Side-chain recognition of archaeal Rpo4 by a minibinder

Rpo4 is a subunit of the DNA-directed RNA polymerase of archaea. The site considered here comprises its N-terminal strand and the neighbouring helices and loops, against which a 65-residue minibinder sets a helix and a four-stranded sheet. All structures and binding effects are computed rather than measured, and may be mistaken.

Target sequence: MILKQEALTLAETKEILDKVESENPRIKKTQEYLKKFAKKKSEKAKTLVKKLSESEISKLKQQHIVKIVDVMPETPAELRSIFSGEELSLDTNETEKILQTIRDSK

Starting binder: GESDELLERVREMLKKNKFKAEARSEVSKDGSDKFYIELKDYILEIEFKEENGIIQAILRIYKKN

The predicted pose of the binder on its target:
């Protein structure tokens, strides 16, 4: 029985898997990927997730916010590319609010 | 809510201990990787899904029997 399901940032995922010792090649590969791509500290990533969820952009769901935090887009085009396969459409004000929130977190 | 408190409790358990527990992995039928980590009272499942070149991790928490 599932008690909880949640999308995680790669930073928090790395924090979890760093505590695991395994000889499984797939786990080792995943740990290597996370080392390369999950550079942000887990607490900073969680703070940014919270700030984005509080931005009052109701169409922005948890799975979207996690992708934004993992990518850290700097331009409107980069932000749009994250959601190219989804039915999420952000207007100019929403886009700039997201990008400013990211800039302020650096 | 109640599920947010569970996630935070699991996070605190992970912070307090340097786990050397074995994780197991299995590949789902759609090609995503699932990893299982056994804790004292819970089993954690972490699934990695790729969409549009972006990998996303999904955590599921199960109660141990």
């Amino acid at each position: 029985m599932i008690l909880k399901q949640e999308a995680l940032t790669l930073a928090e995922t790395k924090e979890i898997l760093d505590k695991v010792e395994s000889e499984n090649p797939r786990i080792k590969k995943t740990q290597e990927y996370l080392k390369k791509f999950a550079k942000k500290k887990s607490e900073k990533a969680k703070t940014l997730v919270k700030k984005l969820s509080e931005s009052e952009i109701s169409k922005l769901k948890q799975q979207h916010i996690v992708k934004i935090v993992d990518v850290m887009p700097e331009t409107p085009a980069e932000l749009r590319s994250i959601f190219s396969g989804e039915e999420l459409s952000l207007d100019t004000n929403e886009t700039e609010k997201i990008l400013q929130t990211i800039r302020d977190s650096k | 809510g109640e599920s947010d408190e569970l996630l935070e409790r699991v996070r605190e358990m992970l912070k307090k201990n340097k786990f050397k527990a074995e994780a197991r992995s299995e590949v789902s039928k759609d090609g995503s990787d699932k990893f299982y980590i056994e804790l004292k009272d819970y089993i954690l499942e972490i699934e990695f899904k790729e969409e549009n070149g972006i990998i996303q991790a999904i955590l599921r928490i199960y109660k141990k029997n």

Each step makes substitutions in the parent, the best binder up to that point.

Step 1. With valine 27 changed to glycine, isoleucine 46 to histidine, asparagine 52 to threonine and isoleucine 61 to tryptophan, the mutant is expected to bind less avidly than the parent. Gly27 gives up contact with target Arg26, and His46 leaves target Ile16 and Leu17. Trp61 keeps the backbone hydrogen bonds to target Leu3 and Lys4 but no longer rests against Lys4, while position 52 had little contact to lose. Lost nonpolar packing is a plausible cause, and the parent stays.

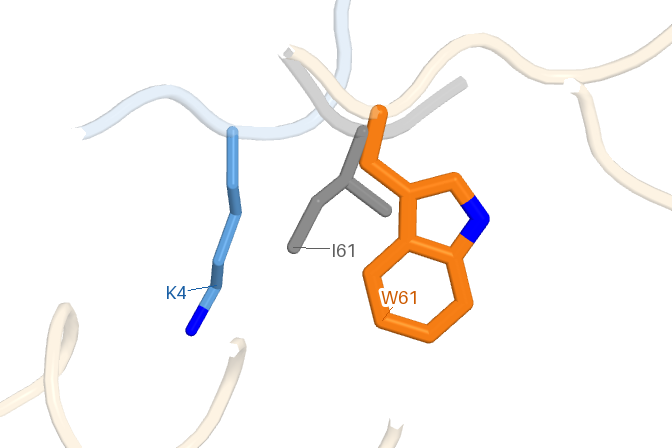
Isoleucine 61 to tryptophan beside target Lys4, with the old side chain gray, the new one orange and the target blue. Throughout, dashed lines are the polar contacts of just the one model drawn; some don't hold up in repeat predictions, and the text doesn't count them.

Step 2. For aspartate 4 to glutamine, in the binder's helix, predicted affinity is about level. The salt bridge to target Lys4 gives way to glancing contact with Lys4 and Glu6, while binder Arg11 gains a bridge to target Glu6. The original ion pair appears dispensable or replaceable. The parent is unchanged.

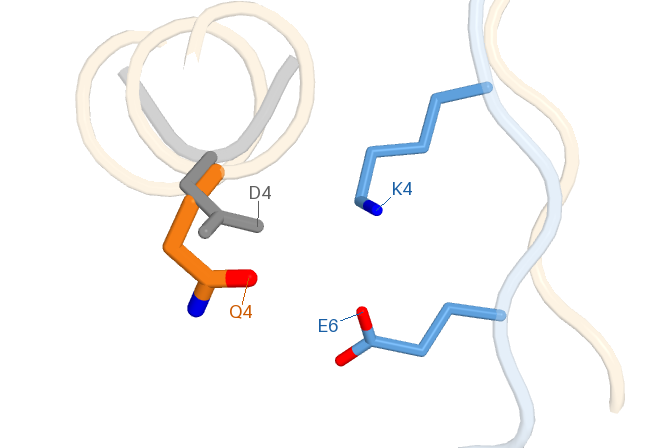
Aspartate 4 to glutamine, with target Lys4 and Glu6.

Step 3. After leucine 14 to isoleucine and valine 27 to isoleucine, the modelled complex is about as stable as before. Residue 14, in the helix, still meets target Ile16 and Lys19, and residue 27, on the first strand, still meets target Arg26. Similar aliphatic side chains seem to do the same work, and neither is adopted.

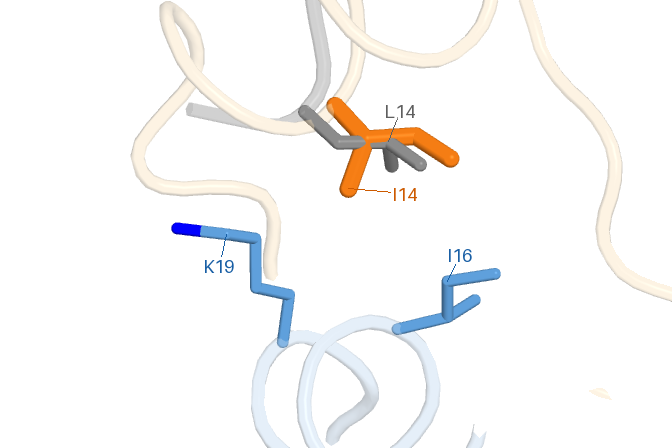
Leucine 14 to isoleucine, with target Ile16 and Lys19.

Step 4. The mutant combining phenylalanine 48 to leucine with lysine 63 to proline is predicted to bind more avidly than the parent. Phe48, on the third strand, lay against target Thr13, Leu17, Thr30 and Leu34, of which leucine retains only Thr30. Pro63, ending the fourth strand, adds target Met1 to the existing Leu3 contact. Proline may steady the strand's end, but the contacts do not readily explain the gain or assign it to either substitution. Both are carried forward.

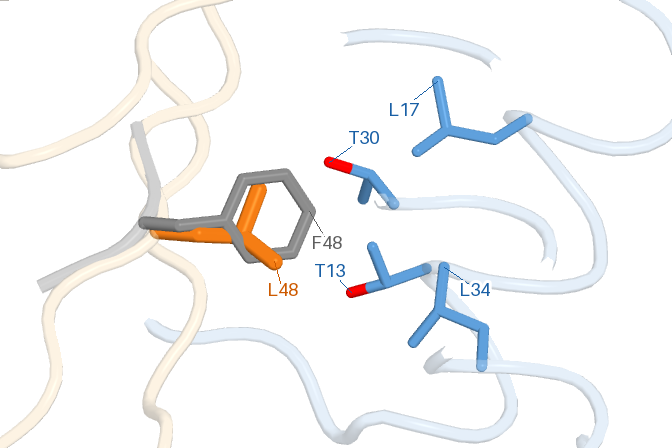
Phenylalanine 48 to leucine, with target Thr13, Leu17, Thr30 and Leu34.

Step 5. For alanine 23 to valine, the affinity prediction is essentially flat. The larger first-strand side chain keeps target Val20 and also reaches Ile27. There is apparently room for a branched group here but little reward for it, and alanine remains.

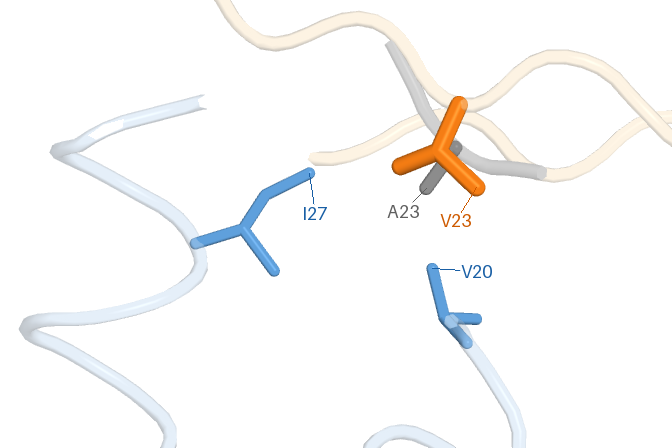
Alanine 23 to valine, with target Val20 and Ile27.

Step 6. With serine 3 to glutamine, glutamine 56 to lysine, isoleucine 58 to arginine and proline 63 to tyrosine, the computed complex weakens. Gln3 loses serine's hydrogen bond to target Lys4. Lys56 forfeits a hydrogen bond to the backbone of target Gln63 and brings positive charge close to target Lys67. Arg58 preserves contact with target Gln5, while Tyr63 keeps target Leu3 but not Met1. Repulsion and lost hydrogen bonds may both contribute, and the set is discarded.

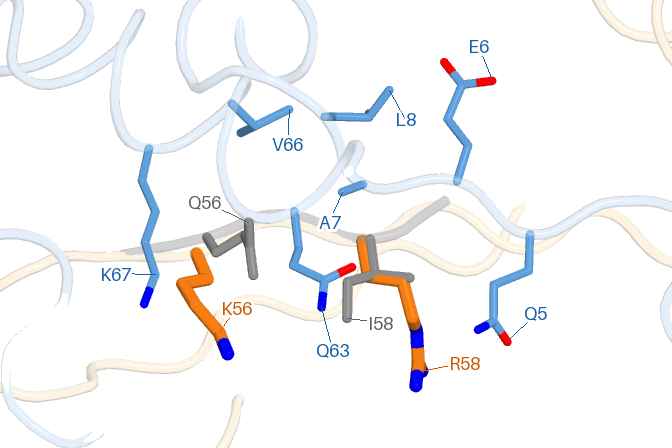
Glutamine 56 to lysine and isoleucine 58 to arginine, with target residues including Gln5, Gln63 and Lys67.

Step 7. A mutant carrying valine 27 to tryptophan, leucine 59 to tyrosine, isoleucine 61 to tyrosine and tyrosine 62 to phenylalanine should, by prediction, bind far less avidly than the parent. Trp27 and Phe62 keep their partners, and the new tyrosines even add hydrogen bonds, Tyr59 to target Thr13 and Tyr61 to target Glu6. However, Leu6 and Leu7 in the binder's helix lose target Leu3 and Glu6. Bulky rings on the fourth strand may displace the helix, although no single substitution can be blamed. None is kept.

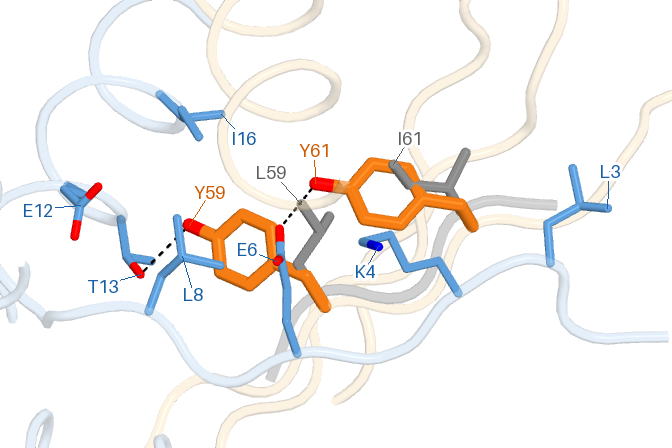
Leucine 59 to tyrosine and isoleucine 61 to tyrosine, with target residues including Lys4, Glu6, Leu8, Thr13 and Ile16.

Step 8. Leucine 14 to valine raises predicted affinity. Valine stays against target Ile16 but loses the backbone hydrogen bond that residue 14 made to target Lys19 in the parent. Instead, binder Phe19 pairs its backbone with Lys19, and binder Ile46 gains target Leu17. Since the leucine-sized isoleucine brought no benefit in step 3, the smaller volume may be what lets these neighbours settle closer. This mutant becomes the parent.

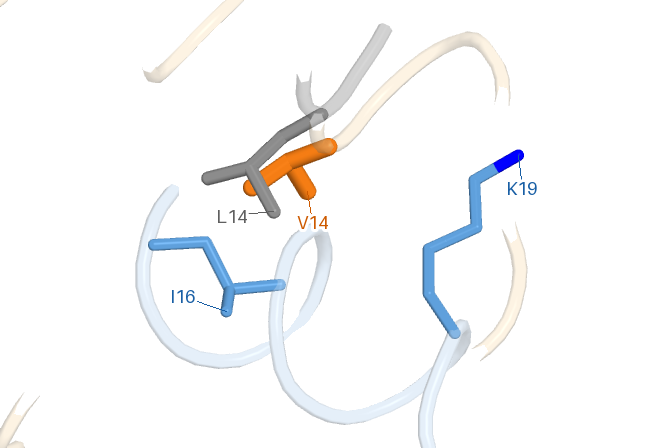
Leucine 14 to valine, with target Ile16 and Lys19.

Step 9. Owing to phenylalanine 19 to tyrosine, the modelled complex weakens. This loop residue retains its backbone hydrogen bonds to target Lys19 and Glu21, but its ring no longer lies against Lys19, and binder Gln56 loses target Lys67. The added hydroxyl may be awkward to accommodate where the plain ring fits. Phenylalanine stays.

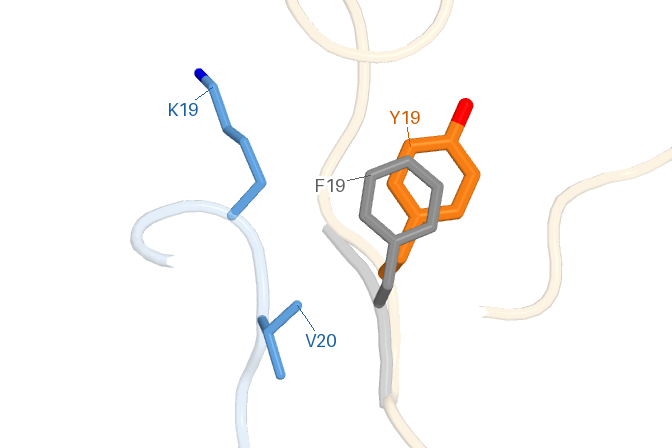
Phenylalanine 19 to tyrosine, with target Lys19 and Val20.

Step 10. With phenylalanine 19 to lysine and serine 25 to lysine, the mutant is expected to bind much less avidly than the parent. Position 19 loses all steady contact, including its backbone bonds to target Lys19 and Glu21. At position 25, on the first strand, a marginal contact becomes a close approach of lysine to the like-charged target Arg26. Both substitutions add positive charge opposite basic residues, which probably compounds the loss of the ring. The parent is retained.

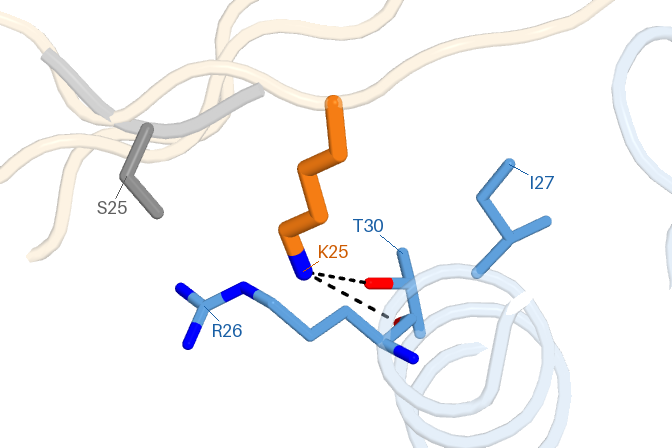
Serine 25 to lysine, with target Arg26, Ile27 and Thr30 and the old binder superimposed on the new pose.

Step 11. For alanine 57 to proline, computed affinity is about unchanged. This fourth-strand residue keeps target Thr13, gains Leu10 and preserves its backbone hydrogen bond with Leu8. Proline has no amide hydrogen, so that bond presumably uses its carbonyl oxygen, which would explain the tolerance. Alanine remains.

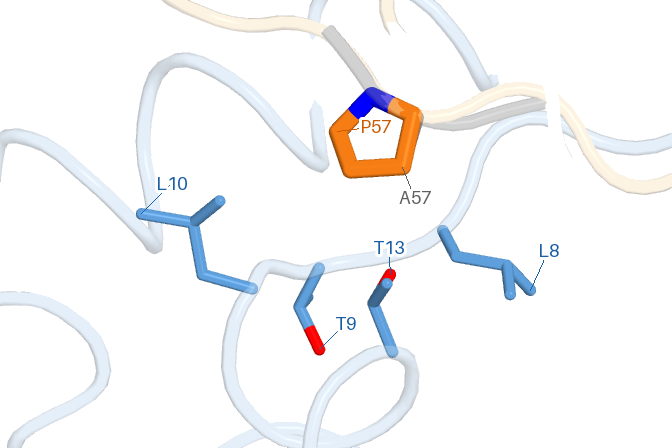
Alanine 57 to proline, with target Leu8, Thr9, Leu10 and Thr13.

Step 12. After arginine 24 to asparagine, phenylalanine 35 to isoleucine, tyrosine 42 to arginine and proline 63 to glutamate, the predicted complex is weaker. The new asparagine only grazes the target. Ile35, on the second strand, keeps target Ile27 and Thr30 but trades Arg26 for Leu17. Arg42 and Glu63 both still meet target Leu3, and Glu63 adds a backbone bond to target Met1, which binder Tyr62 ceases to touch. Removing a ring from Arg26 and surrounding Leu3 with charges could each be costly. The set is dropped.

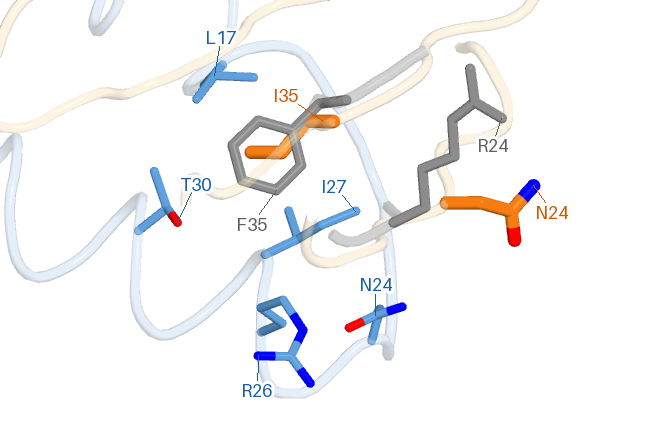
Phenylalanine 35 to isoleucine and arginine 24 to asparagine, with target Leu17, Asn24, Arg26, Ile27 and Thr30.

Step 13. The mutant with serine 3 to aspartate, lysine 18 to isoleucine, alanine 21 to asparagine and isoleucine 55 to threonine is predicted to bind more avidly than the parent. Ile18 exchanges a salt bridge to target Glu21 for packing against Lys19 and Glu21, and Thr55 adds a hydrogen bond to its contact with target Tyr33. Asp3 touches target Lys4 without serine's hydrogen bond. Asn21 leaves target Val20, which binder Phe19 now meets. A snugger loop and the new polar bond are plausible but unseparated contributions, and all four substitutions are carried forward.

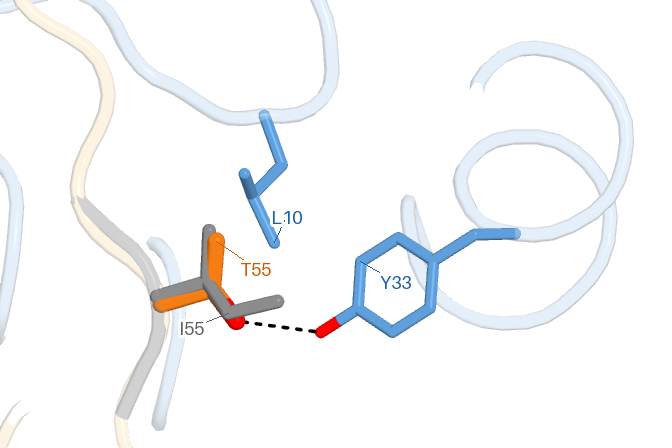
Isoleucine 55 to threonine, with target Leu10 and Tyr33.

Step 14. For isoleucine 18 to arginine together with valine 27 to isoleucine, predicted affinity holds about steady. Arg18 lies along target Glu21 and forms a salt bridge with it, but also approaches the positive target Lys19, so attraction and repulsion may roughly cancel. Ile27 maintains contact with target Arg26, as in step 3. The parent stands.

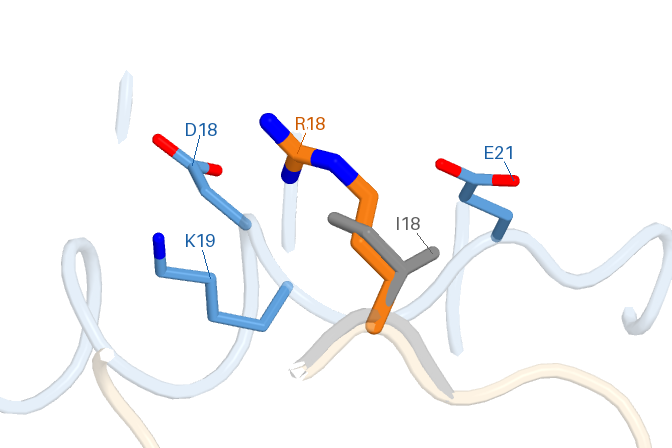
Isoleucine 18 to arginine, with target Asp18, Lys19 and Glu21.

Step 15. With valine 27 to glutamate, phenylalanine 35 to tryptophan, leucine 48 to asparagine and leucine 59 to tryptophan, the computed complex weakens sharply. No reliable binding arrangement emerges, so new contacts cannot be described. In the parent, Val27 and Phe35 meet target Arg26, Phe35 also covers Leu17, Ile27 and Thr30, Leu48 skims Thr13 and Thr30, and Leu59 rests against Leu8. Making two of these sites polar while enlarging the other two may disrupt the interface or the binder's own fold. Nothing is kept.

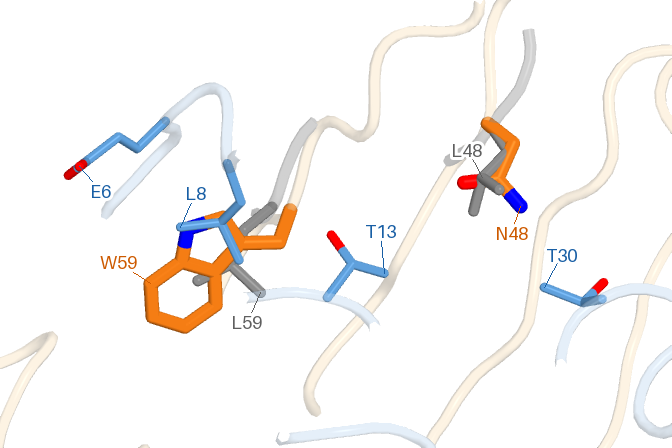
Leucine 59 to tryptophan and leucine 48 to asparagine, with target Glu6, Leu8, Thr13 and Thr30.

Step 16. The mutant pairing isoleucine 18 to glutamate with tyrosine 42 to valine is expected to bind less avidly than the parent. Glu18 makes no lasting contact, perhaps because target Glu21 repels it, and binder Phe19 loses target Val20 and its backbone bond to Lys19. On the third strand, the shorter Val42 scarcely reaches target Leu3. Either loss could matter, and the parent is kept.

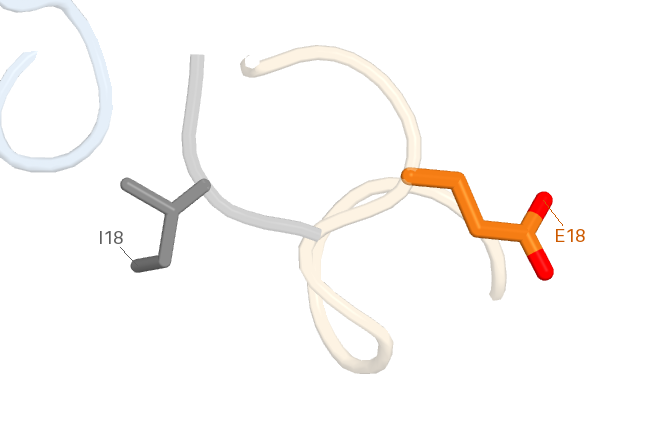
Isoleucine 18 to glutamate, with the old binder superimposed on the new pose and no target residue near enough to draw.

Step 17. Isoleucine 18 to asparagine lowers predicted affinity. Asparagine only brushes target Lys19 and leaves Glu21, while binder Val14 also loses Lys19. Read with steps 14 and 16, this suggests that the position needs either a nonpolar surface against those side chains or a long basic group that can pair with Glu21. Isoleucine stays.

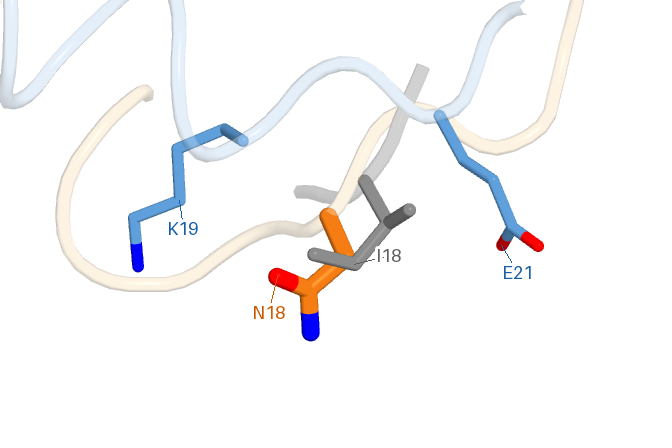
Isoleucine 18 to asparagine, with target Lys19 and Glu21.

Step 18. When alanine 57 to proline is made in the present parent, the modelled complex again stays about as stable as before. The backbone bond to target Leu8 survives, the ring touches Leu8, Leu10 and Thr13, and binder Gln56 and Ile58 reach target Ala7. As in step 11, added contact brings no evident advantage, and alanine is retained.

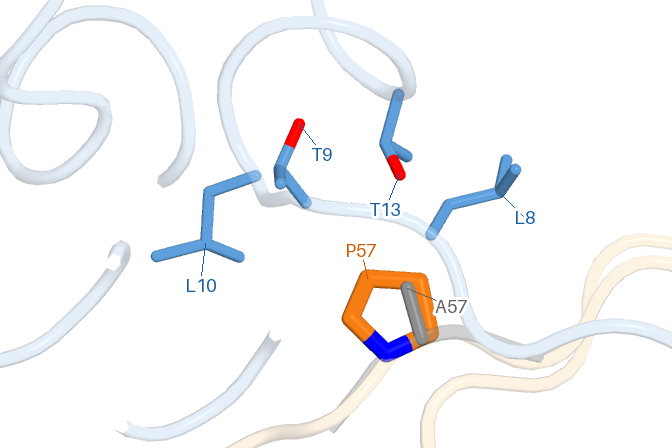
Alanine 57 to proline, with target Leu8, Thr9, Leu10 and Thr13.

The best design is the product of step 13, combining the substitutions of steps 4, 8 and 13. Its interface is modelled with confidence, and it is predicted to bind far better than the starting binder.

Final binder: GEDDELLERVREMVKKNIFKNEARSEVSKDGSDKFYIELKDYILEIELKEENGITQAILRIYPKN

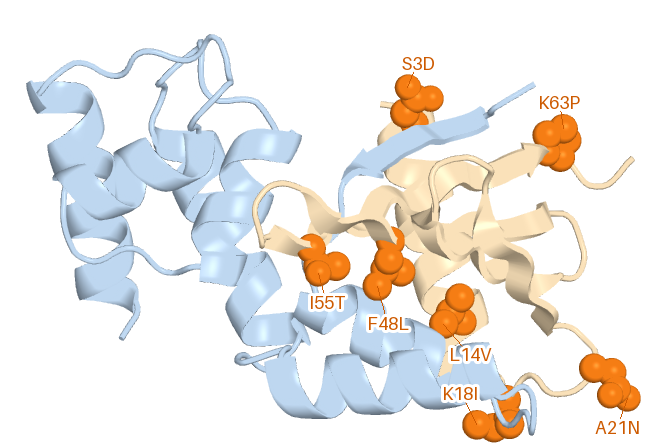
The final complex, with the target pale blue, the binder pale orange and side chains that differ from the start as orange spheres.

The predictions favor a binder that pairs a strand with the target's N-terminal strand, through backbone bonds from positions 57, 59 and 61 to target Leu8, Glu6, Lys4 and Leu3. Alanine or proline suits position 57, and the favored designs have aliphatic side chains at 59 and 61. Binder Tyr42 and Pro63 cover target Leu3, Phe35 and Ile46 cover the helical patch around target Ile16, Leu17, Ile27 and Thr30, and Thr55 offers a hydroxyl to target Tyr33.

The clearest preferences, supported by single substitutions, lie opposite target Ile16 through Glu21. Here the predictions favor the small valine at binder position 14, isoleucine over asparagine at 18, with arginine apparently tolerated, and phenylalanine over tyrosine at 19. On the less direct evidence of combined substitutions, they disfavor large rings at 59 and 61, lysines at 25 and 56 facing target Arg26 and Lys67, an acid at 18, and the loss of nonpolar side chains at 27 and 46. Throughout, additional contacts alone are a poor guide to predicted affinity.